Varying a nanobody against a bacterial ribosomal subunit interface protein

The target was a bacterial ribosomal subunit interface protein, or possibly one domain of it: MRVSIAARSFKASNKLQDYATTEVQRLKKYFDNIIDCDIILSYQKENKTCEILLTVYGTVLKAKDQKDDFYKSINSTVNKLEQQVKKYKQKMRKR

The binder was a nanobody that began as: QWQLVESGGGLVQAGGSLRLSCTASGFTVSEYIMGWYRQTAGNEREWVAQILRSGYTDYADSVKGRFTISRDNAKNTVYLQMNSLKPEDTAVYYCATNGRIDGRYSDYWGQGTPVTVSS

Folding the sequences together gives this model.
């Protein structure tokens, strides 16, 4: 899984980037063949937005959330994405 | 050496269009997150548009529906098509690879291309 991070309109700290990278590794326990994980961090005023795109075989899974804190928005977005990965894996098994 | 060279800037009337180009050397644009930024005198650079490795694109609210980012992998070039230009779009436009890829920080900028939109 290749992980990338883009922070829009601000410079994300190494600590924040390390946290984001670590949190998305949790997705590997549900699905081995994640090709790319693209993490997009942005904010406007108090809204801290995380958007994550997972490239898997045959599709891209996407989740987005915003909170008043980037650590919270990253965690929430990864949790949403976990549900999508579980559903995707179940669909692959029915084939 | 990694280099980014912007071109296509100039003077245009409000309501007009310009297409900016950003040609990369030393790396392949499709392997990185590529973006356009702009800066007016005395202000910080403002994010304008972004294209991910997957081809996903996104835009600042101020330019949505008017600007389109794209890339031509054969020419190793990223474009910014700017339509319905407004005087407030006047800035120096920069192409950049800005982000972290597999634990490696990427922060390369072009020299900028000035755009002036007159009323």
């Amino acid at each position: 899984m290749r992980v990338s991070i883009a922070a829009r309109s601000f410079k994300a700290s190494n600590k924040l980037q390390d946290y984001a990278t670590t949190e998305v590794q949790r997705l590997k326990k549900y699905f081995d063949n994640i090709i790319d994980c693209d993490i997009i961090l942005s904010y406007q005023k108090e809204n801290k937005t995380c958007e994550i795109l997972l490239t898997v075989y045959g599709t891209v899974l996407k989740a987005k959330d915003q909170k008043d804190d980037f650590y919270k928005s990253i965690n929430s977005t990864v949790n949403k994405l976990e549900q999508q990965v579980k559903k995707y894996k179940q669909k692959m098994r029915k084939r | 050496q990694w280099q980014l060279v912007e071109s296509g800037g100039g003077l245009v009337q409000a309501g007009g269009s310009l297409r900016l180009s950003c040609t990369a050397s030393g790396f392949t644009v499709s392997e990185y997150i590529m973006g356009w930024y702009r800066q007016t005198a005395g202000n910080e650079r403002e994010w304008v548009a972004q294209i991910l490795r997957s081809g996903y694109t996104d835009y600042a609210d101020s330019v949505k529906g008017r600007f389109t980012i794209s890339r031509d992998n054969a020419k190793n070039t990223v474009y910014l098509q700017m339509n319905s230009l407004k005087p407030e779009d006047t800035a120096v436009y920069y192409c950049a690879t800005n982000g972290r890829i597999d634990g490696r920080y990427s922060d390369y900028w072009g020299q900028g291309t000035p755009v002036t939109v007159s009323s």

The site lay mainly on the target's strands, taking in R2 through R8, the acidic D36 and D38, and the hydrophobic I40 and L53, with Q17 and D18 on a helix alongside. Numbering ran sequentially along each chain, not by an antibody scheme. Every structure and binding effect described here was computed rather than measured. Each round made one or more replacements in the template, meaning the best nanobody up to that point.

Round 1 made the replacement R53K in CDR2. The arginine formed salt bridges with the target's D36 and D38 and hydrogen-bonded to the backbone of its R2, near that residue's own positive charge. The variant was predicted to bind more tightly and became the template. Lysine kept those interactions and added hydrogen bonds to target S4 and, through its backbone, D38. It probably gained by extending the polar network while preserving the charge.

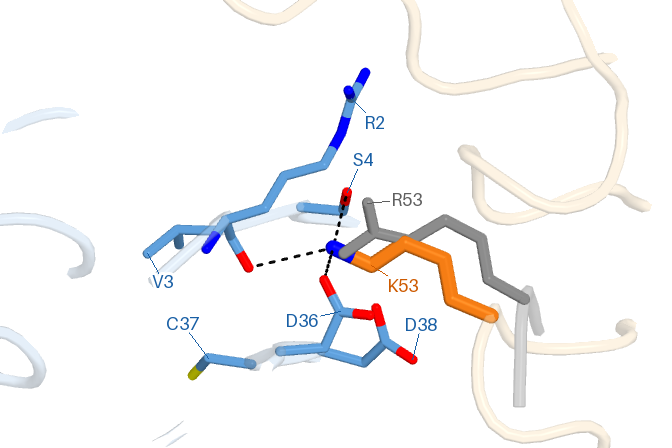
R53K is shown with the old side chain in gray, the new one in orange, and target residues including R2, S4, D36 and D38 in blue. Only one of the repeated predictions is pictured each time, with dashes for its possible hydrogen bonds; the text follows the consensus of the predictions, so the two can differ.

Round 2 combined L52W, N98Y and R104G. L52 rested against the target's D38, I40 and L53, N98 hydrogen-bonded to the backbone of its I5, and R104 had no lasting partner. The modelled interface deteriorated, so the template stood. Tryptophan reached out to target E51 and K62, tyrosine engaged R8 instead of I5, and the nanobody shifted. The bulkier rings may have displaced it, though no single replacement could be blamed.

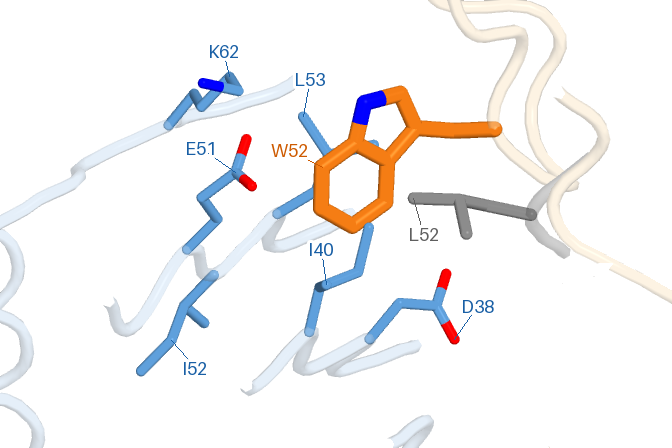
L52W is shown with target D38, I40, E51, L53 and K62.

Round 3 tried Y32W in CDR1, where the tyrosine only grazed the target's R2. This was expected to reduce affinity and was dropped. Tryptophan found no steady contact, and the binder's neighbouring E31 lost its salt bridge to R2. The larger ring perhaps disturbed the loop while offering nothing in return.

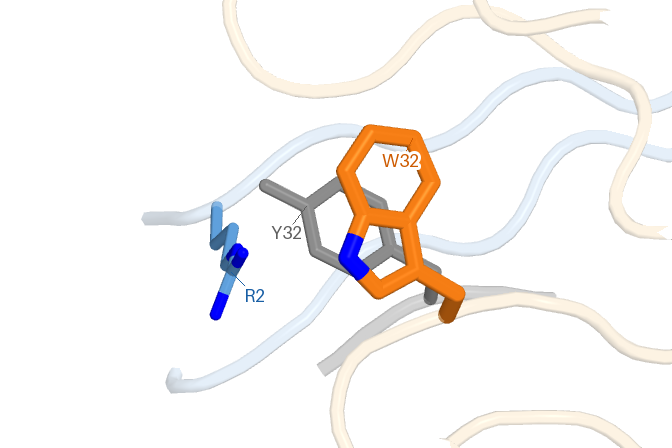
Y32W appears with target R2.

Round 4 made I33V, also in CDR1. The isoleucine lay against the target's S4, A6 and D38. By the model, the variant was far less likely to bind, and it was set aside. It could not be placed reliably on the target, so no new contacts explained the result. Valine is only one carbon smaller, which suggested that a close fit mattered here.

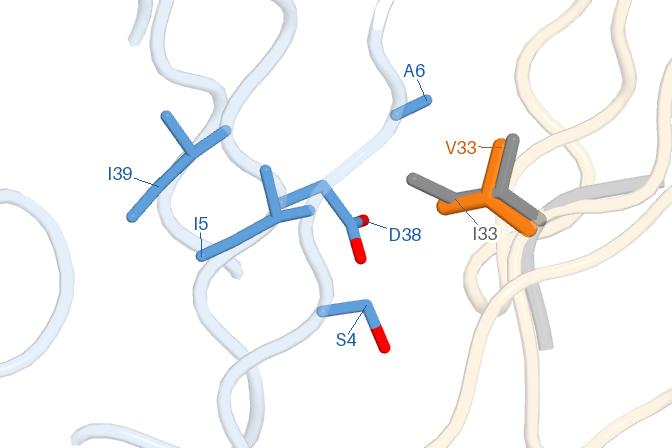
I33V is drawn with target S4, A6 and D38.

Round 5 brought together L52H, K53R and D107T. L52 touched the target's D38, I40 and L53, K53 paired with its D36 and D38, and D107 had no regular contact. The combination was expected to enhance affinity, and all three replacements entered the template. Histidine stayed against I40 and L53 while adding a hydrogen bond to D38, the restored arginine kept the salt bridges, and threonine brushed target A7. Elsewhere, binder R45 and Y105 gained contacts with target S9 and I5, while binder E31 let go of R2. Histidine plausibly suited the border between acidic and hydrophobic surface, but the gain belonged to the set.

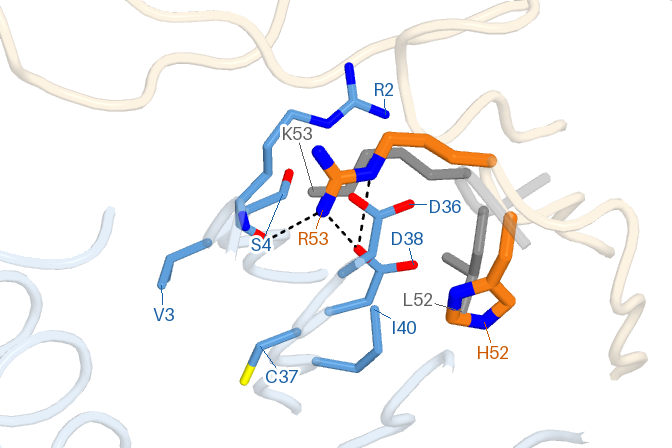
K53R and L52H are shown with target R2, S4, D36, D38 and I40.

Round 6 introduced S54Y, N98Y and T107F. S54 skimmed the target's L53, T55 and V60, N98 now sat against its A6, and T107 lightly touched its A7. Predicted binding was much weaker, and the template was retained. No dependable bound arrangement emerged. Three added rings may have crowded the interface, and although N98Y had also featured in round 2, it was never tested alone.

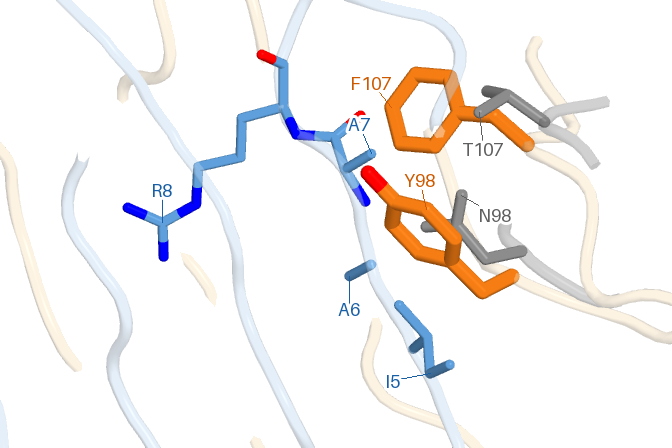
N98Y and T107F appear with target I5, A6, A7 and R8.

Round 7 tested R53Q, replacing the arginine that paired with the target's D36 and D38 and bonded to the backbone of its R2. The change was expected to hurt badly and was not kept. Glutamine made hydrogen bonds to target S4 and D38, but the salt bridges were gone. A neutral polar group apparently could not stand in for a positive charge beside these aspartates.

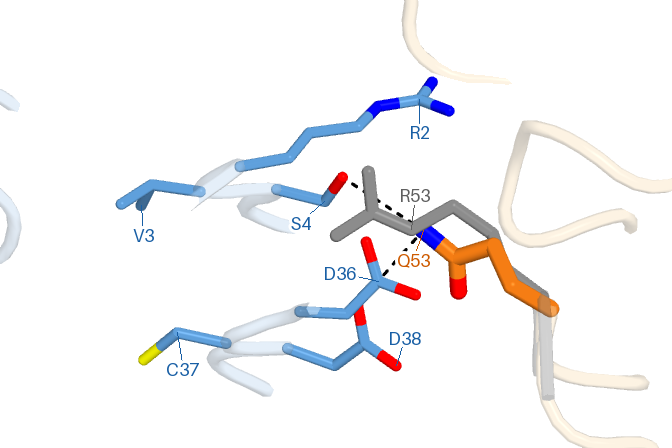
R53Q is shown with target R2, S4, D36 and D38.

Round 8 made Y56E in CDR2. The tyrosine leaned on the target's L53 and K62 and hydrogen-bonded to that lysine. The modelled interface deteriorated sharply, leaving the template unchanged. Glutamate formed a salt bridge with K62, but the packing against L53 disappeared, as did the bond from binder H52 to target D38. The new charge pair seemed a poor exchange for a ring covering hydrophobic surface.

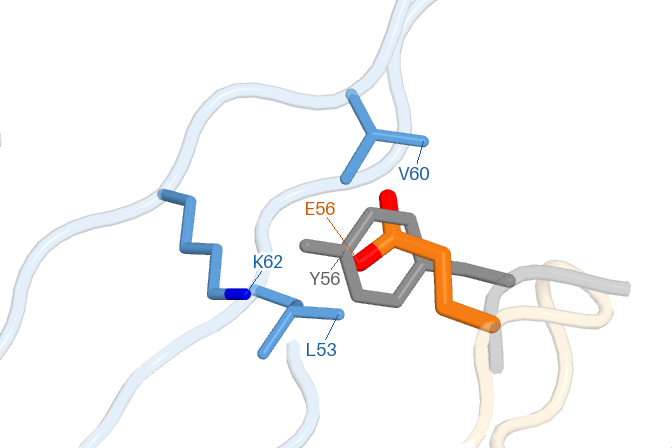
Y56E is drawn with target L53, V60 and K62.

Round 9 combined R53P, D58N and R104L. R53 held the target's D36 and D38, D58 sat near its similarly charged E51, and R104, in this template, touched N14 and formed a salt bridge with D18 on the target's helix. The model made this variant much less likely to bind, and it was discarded. Its position on the target was uncertain. Losing the charge at binder position 53 was a plausible cause, and proline may also have strained the loop, but the three effects could not be separated.

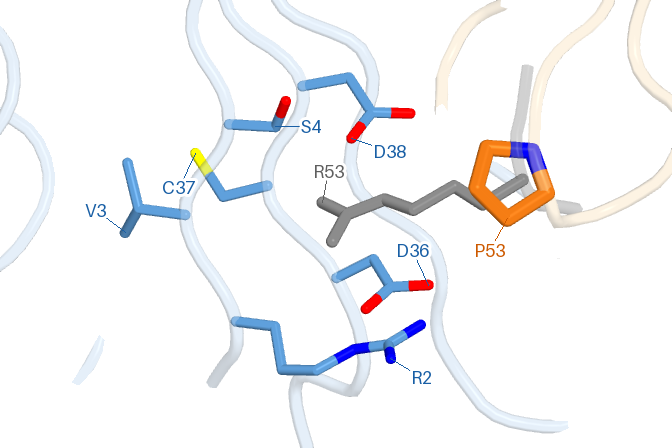
R53P is laid onto the earlier design's pose, with target R2, S4, D36 and D38.

Round 10 tried R104H in CDR3, where the arginine lay against the target's N14 and paired with its D18. Tighter binding was predicted, and this became the template. Histidine traded the salt bridge for a hydrogen bond to D18 and nestled against N14, Q17 and D18, although binder Y105 lost its packing on Q17. A compact polar ring may have fitted the helix surface better than a long, flexible chain.

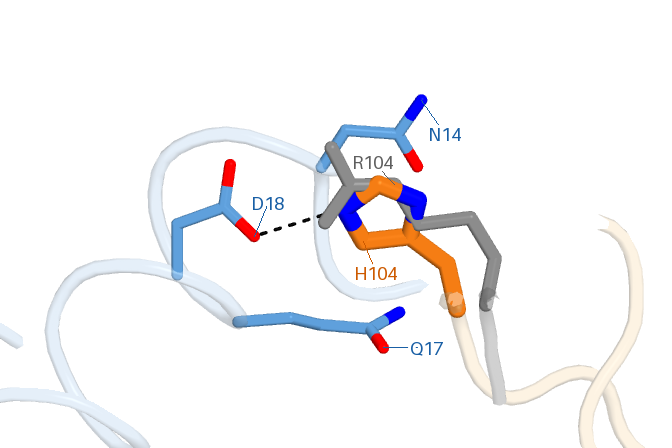
R104H appears with target N14, Q17 and D18.

Round 11 made I33V, S54P and Y105F. I33 touched the target's D38 and S54 its T55, while Y105 lay over its S4 and I5 and hydrogen-bonded to the backbone of V3. A large loss of affinity was expected, so none was carried forward. Valine contacted target D38 and I40, proline met V60, and phenylalanine kept the packing but lacked the hydroxyl for the bond to V3. Binder H52 and Y56 also lost their hydrogen bonds. Round 4 made valine a suspect, though the other replacements could have contributed.

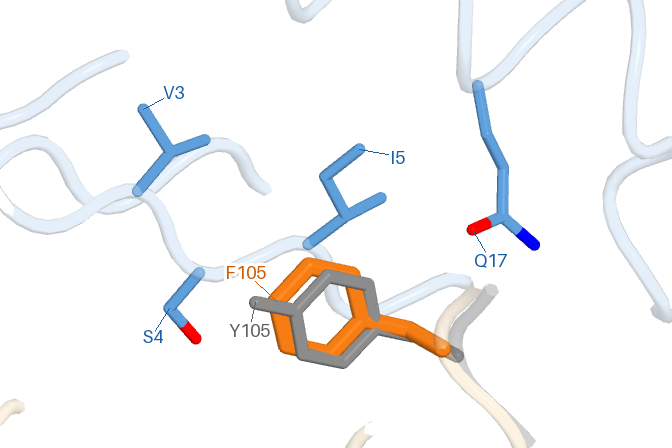
Y105F is shown with target V3, S4, I5 and Q17.

Round 12 grouped H52L, S54V and Y105F. H52 hydrogen-bonded to the target's D38, S54 rested on its T55, and Y105 bonded to its V3 backbone. Together they were expected to hurt, and the template stayed. Leucine touched only target L53, valine lay against V60, and the bonds from the histidine and tyrosine side chains were lost. Removing these polar anchors was a likely reason, with the share of each unknown.

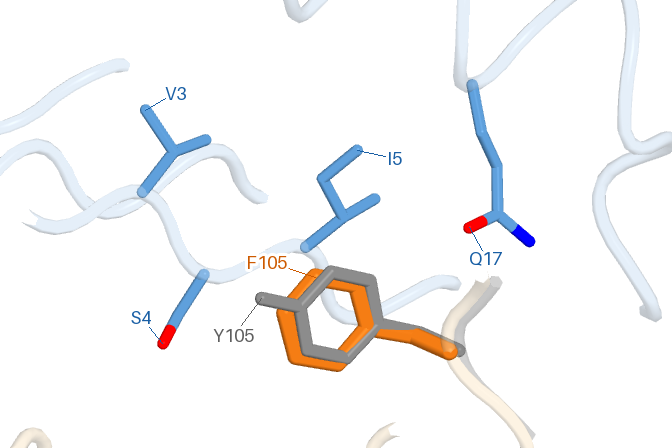
Y105F is drawn among target V3, S4, I5 and Q17.

Round 13 applied R53Q to the template that now carried H104. The arginine still bridged to the target's D36 and D38. As before, the variant was predicted to bind far more weakly and was rejected. Glutamine held only a hydrogen bond to target S4, which strengthened the inference that this position needed a positive charge.

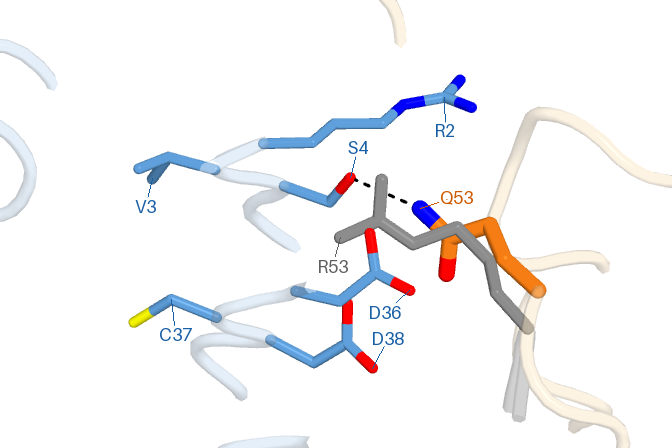
R53Q appears with target R2, S4, D36 and D38.

Round 14 combined S54V, Y56R and H104R. S54 contacted the target's T55, Y56 covered its L53, V60 and K62, and H104 lay along its helix. Binding became far less likely, by the model, and the template was kept. There was no trustworthy complex to inspect. Arginine at binder position 56 may have been repelled by target K62, and the set also undid round 10, but neither effect was isolated here.

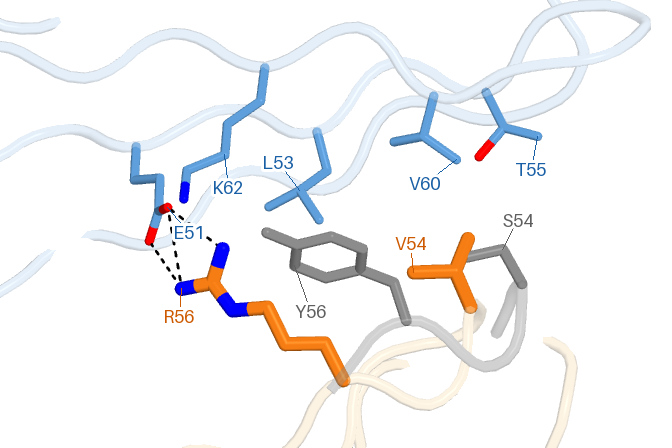
Y56R and S54V are shown with target E51, L53, T55, V60 and K62.

Round 15 tested H52S alone. The histidine hydrogen-bonded to the target's D38 and fitted against its I40 and L53. This replacement was expected to reduce affinity and was not adopted. Serine scarcely reached D38 and L53, and binder S54 and Y56 lost contact with target T55 and V60, despite some new contacts elsewhere. Polarity without enough size seemed insufficient.

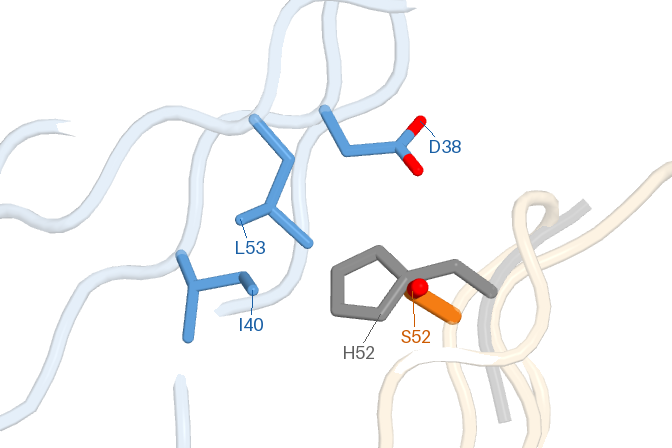
H52S is drawn with target D38, I40 and L53.

Round 16 made I33F, at the isoleucine resting on the target's D38. The modelled interface deteriorated greatly, and isoleucine stayed. Phenylalanine touched target A6 instead, and binder S54 came away from target T55. Those modest changes did not fully explain so large an effect, but together with the valine result they suggested a space with little tolerance for a change in size.

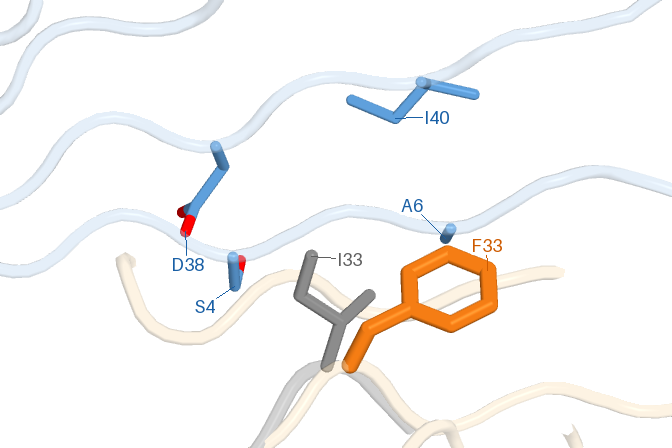
I33F appears with target S4, A6, D38 and I40.

Round 17 tried R53V, at the arginine linked to the target's D36, D38 and R2 backbone. Much weaker binding was predicted, and the template was unchanged. No credible binding position was found. Valine presumably lacked both the reach and the charge to engage the aspartates.

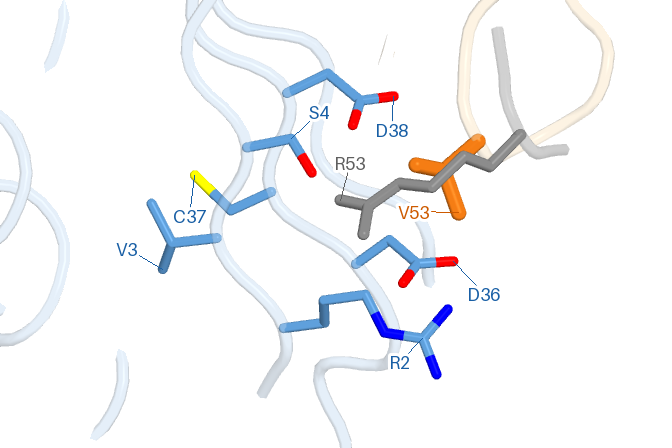
R53V is shown with target R2, S4, D36 and D38.

The best design overall was the template from round 10: QWQLVESGGGLVQAGGSLRLSCTASGFTVSEYIMGWYRQTAGNEREWVAQIHRSGYTDYADSVKGRFTISRDNAKNTVYLQMNSLKPEDTAVYYCATNGRIDGHYSTYWGQGTPVTVSS

It differed from the start by L52H, R104H and D107T, with position 53 back at arginine. It was predicted to bind far more tightly than the starting nanobody, and its interface was modelled with confidence.

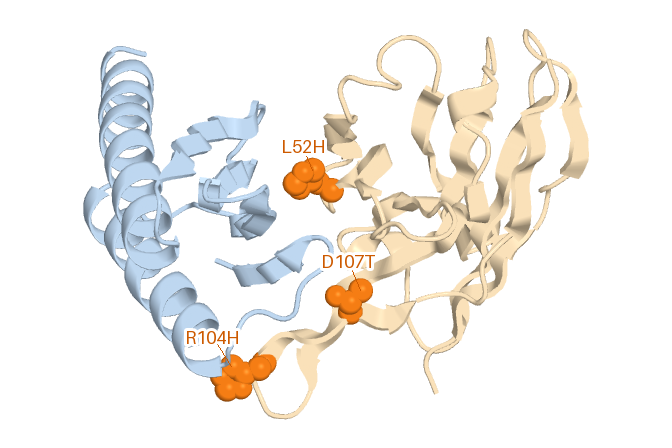
The whole final complex is shown with the target in pale blue, the binder in pale orange, and the side chains that differ from the start as orange spheres.

Against this target, the predictions favored a long, positively charged side chain at binder position 53, facing the target's D36 and D38. Arginine served in the best design, and lysine did better in their only direct comparison. Beside it, they favored histidine at 52, apparently for bonding to target D38 while covering I40 and L53, and tyrosine at 56, lying across target L53, V60 and K62. Isoleucine was preferred at binder position 33 over both a smaller and a larger side chain. In CDR3, histidine at 104 suited the target's helix, and tyrosine at 105 supplied a bond to its V3 backbone, though the evidence for that tyrosine, as for threonine at 107, came only from combined replacements. The framework's Y37, W47 and Q50 met target R8 but were never varied.

The predictions argued against removing the charge at binder position 53, resizing 33, shrinking 52 to serine, or trading the ring at 56 for a charge. With less certainty, they also argued against adding several bulky rings at once against the target's strands.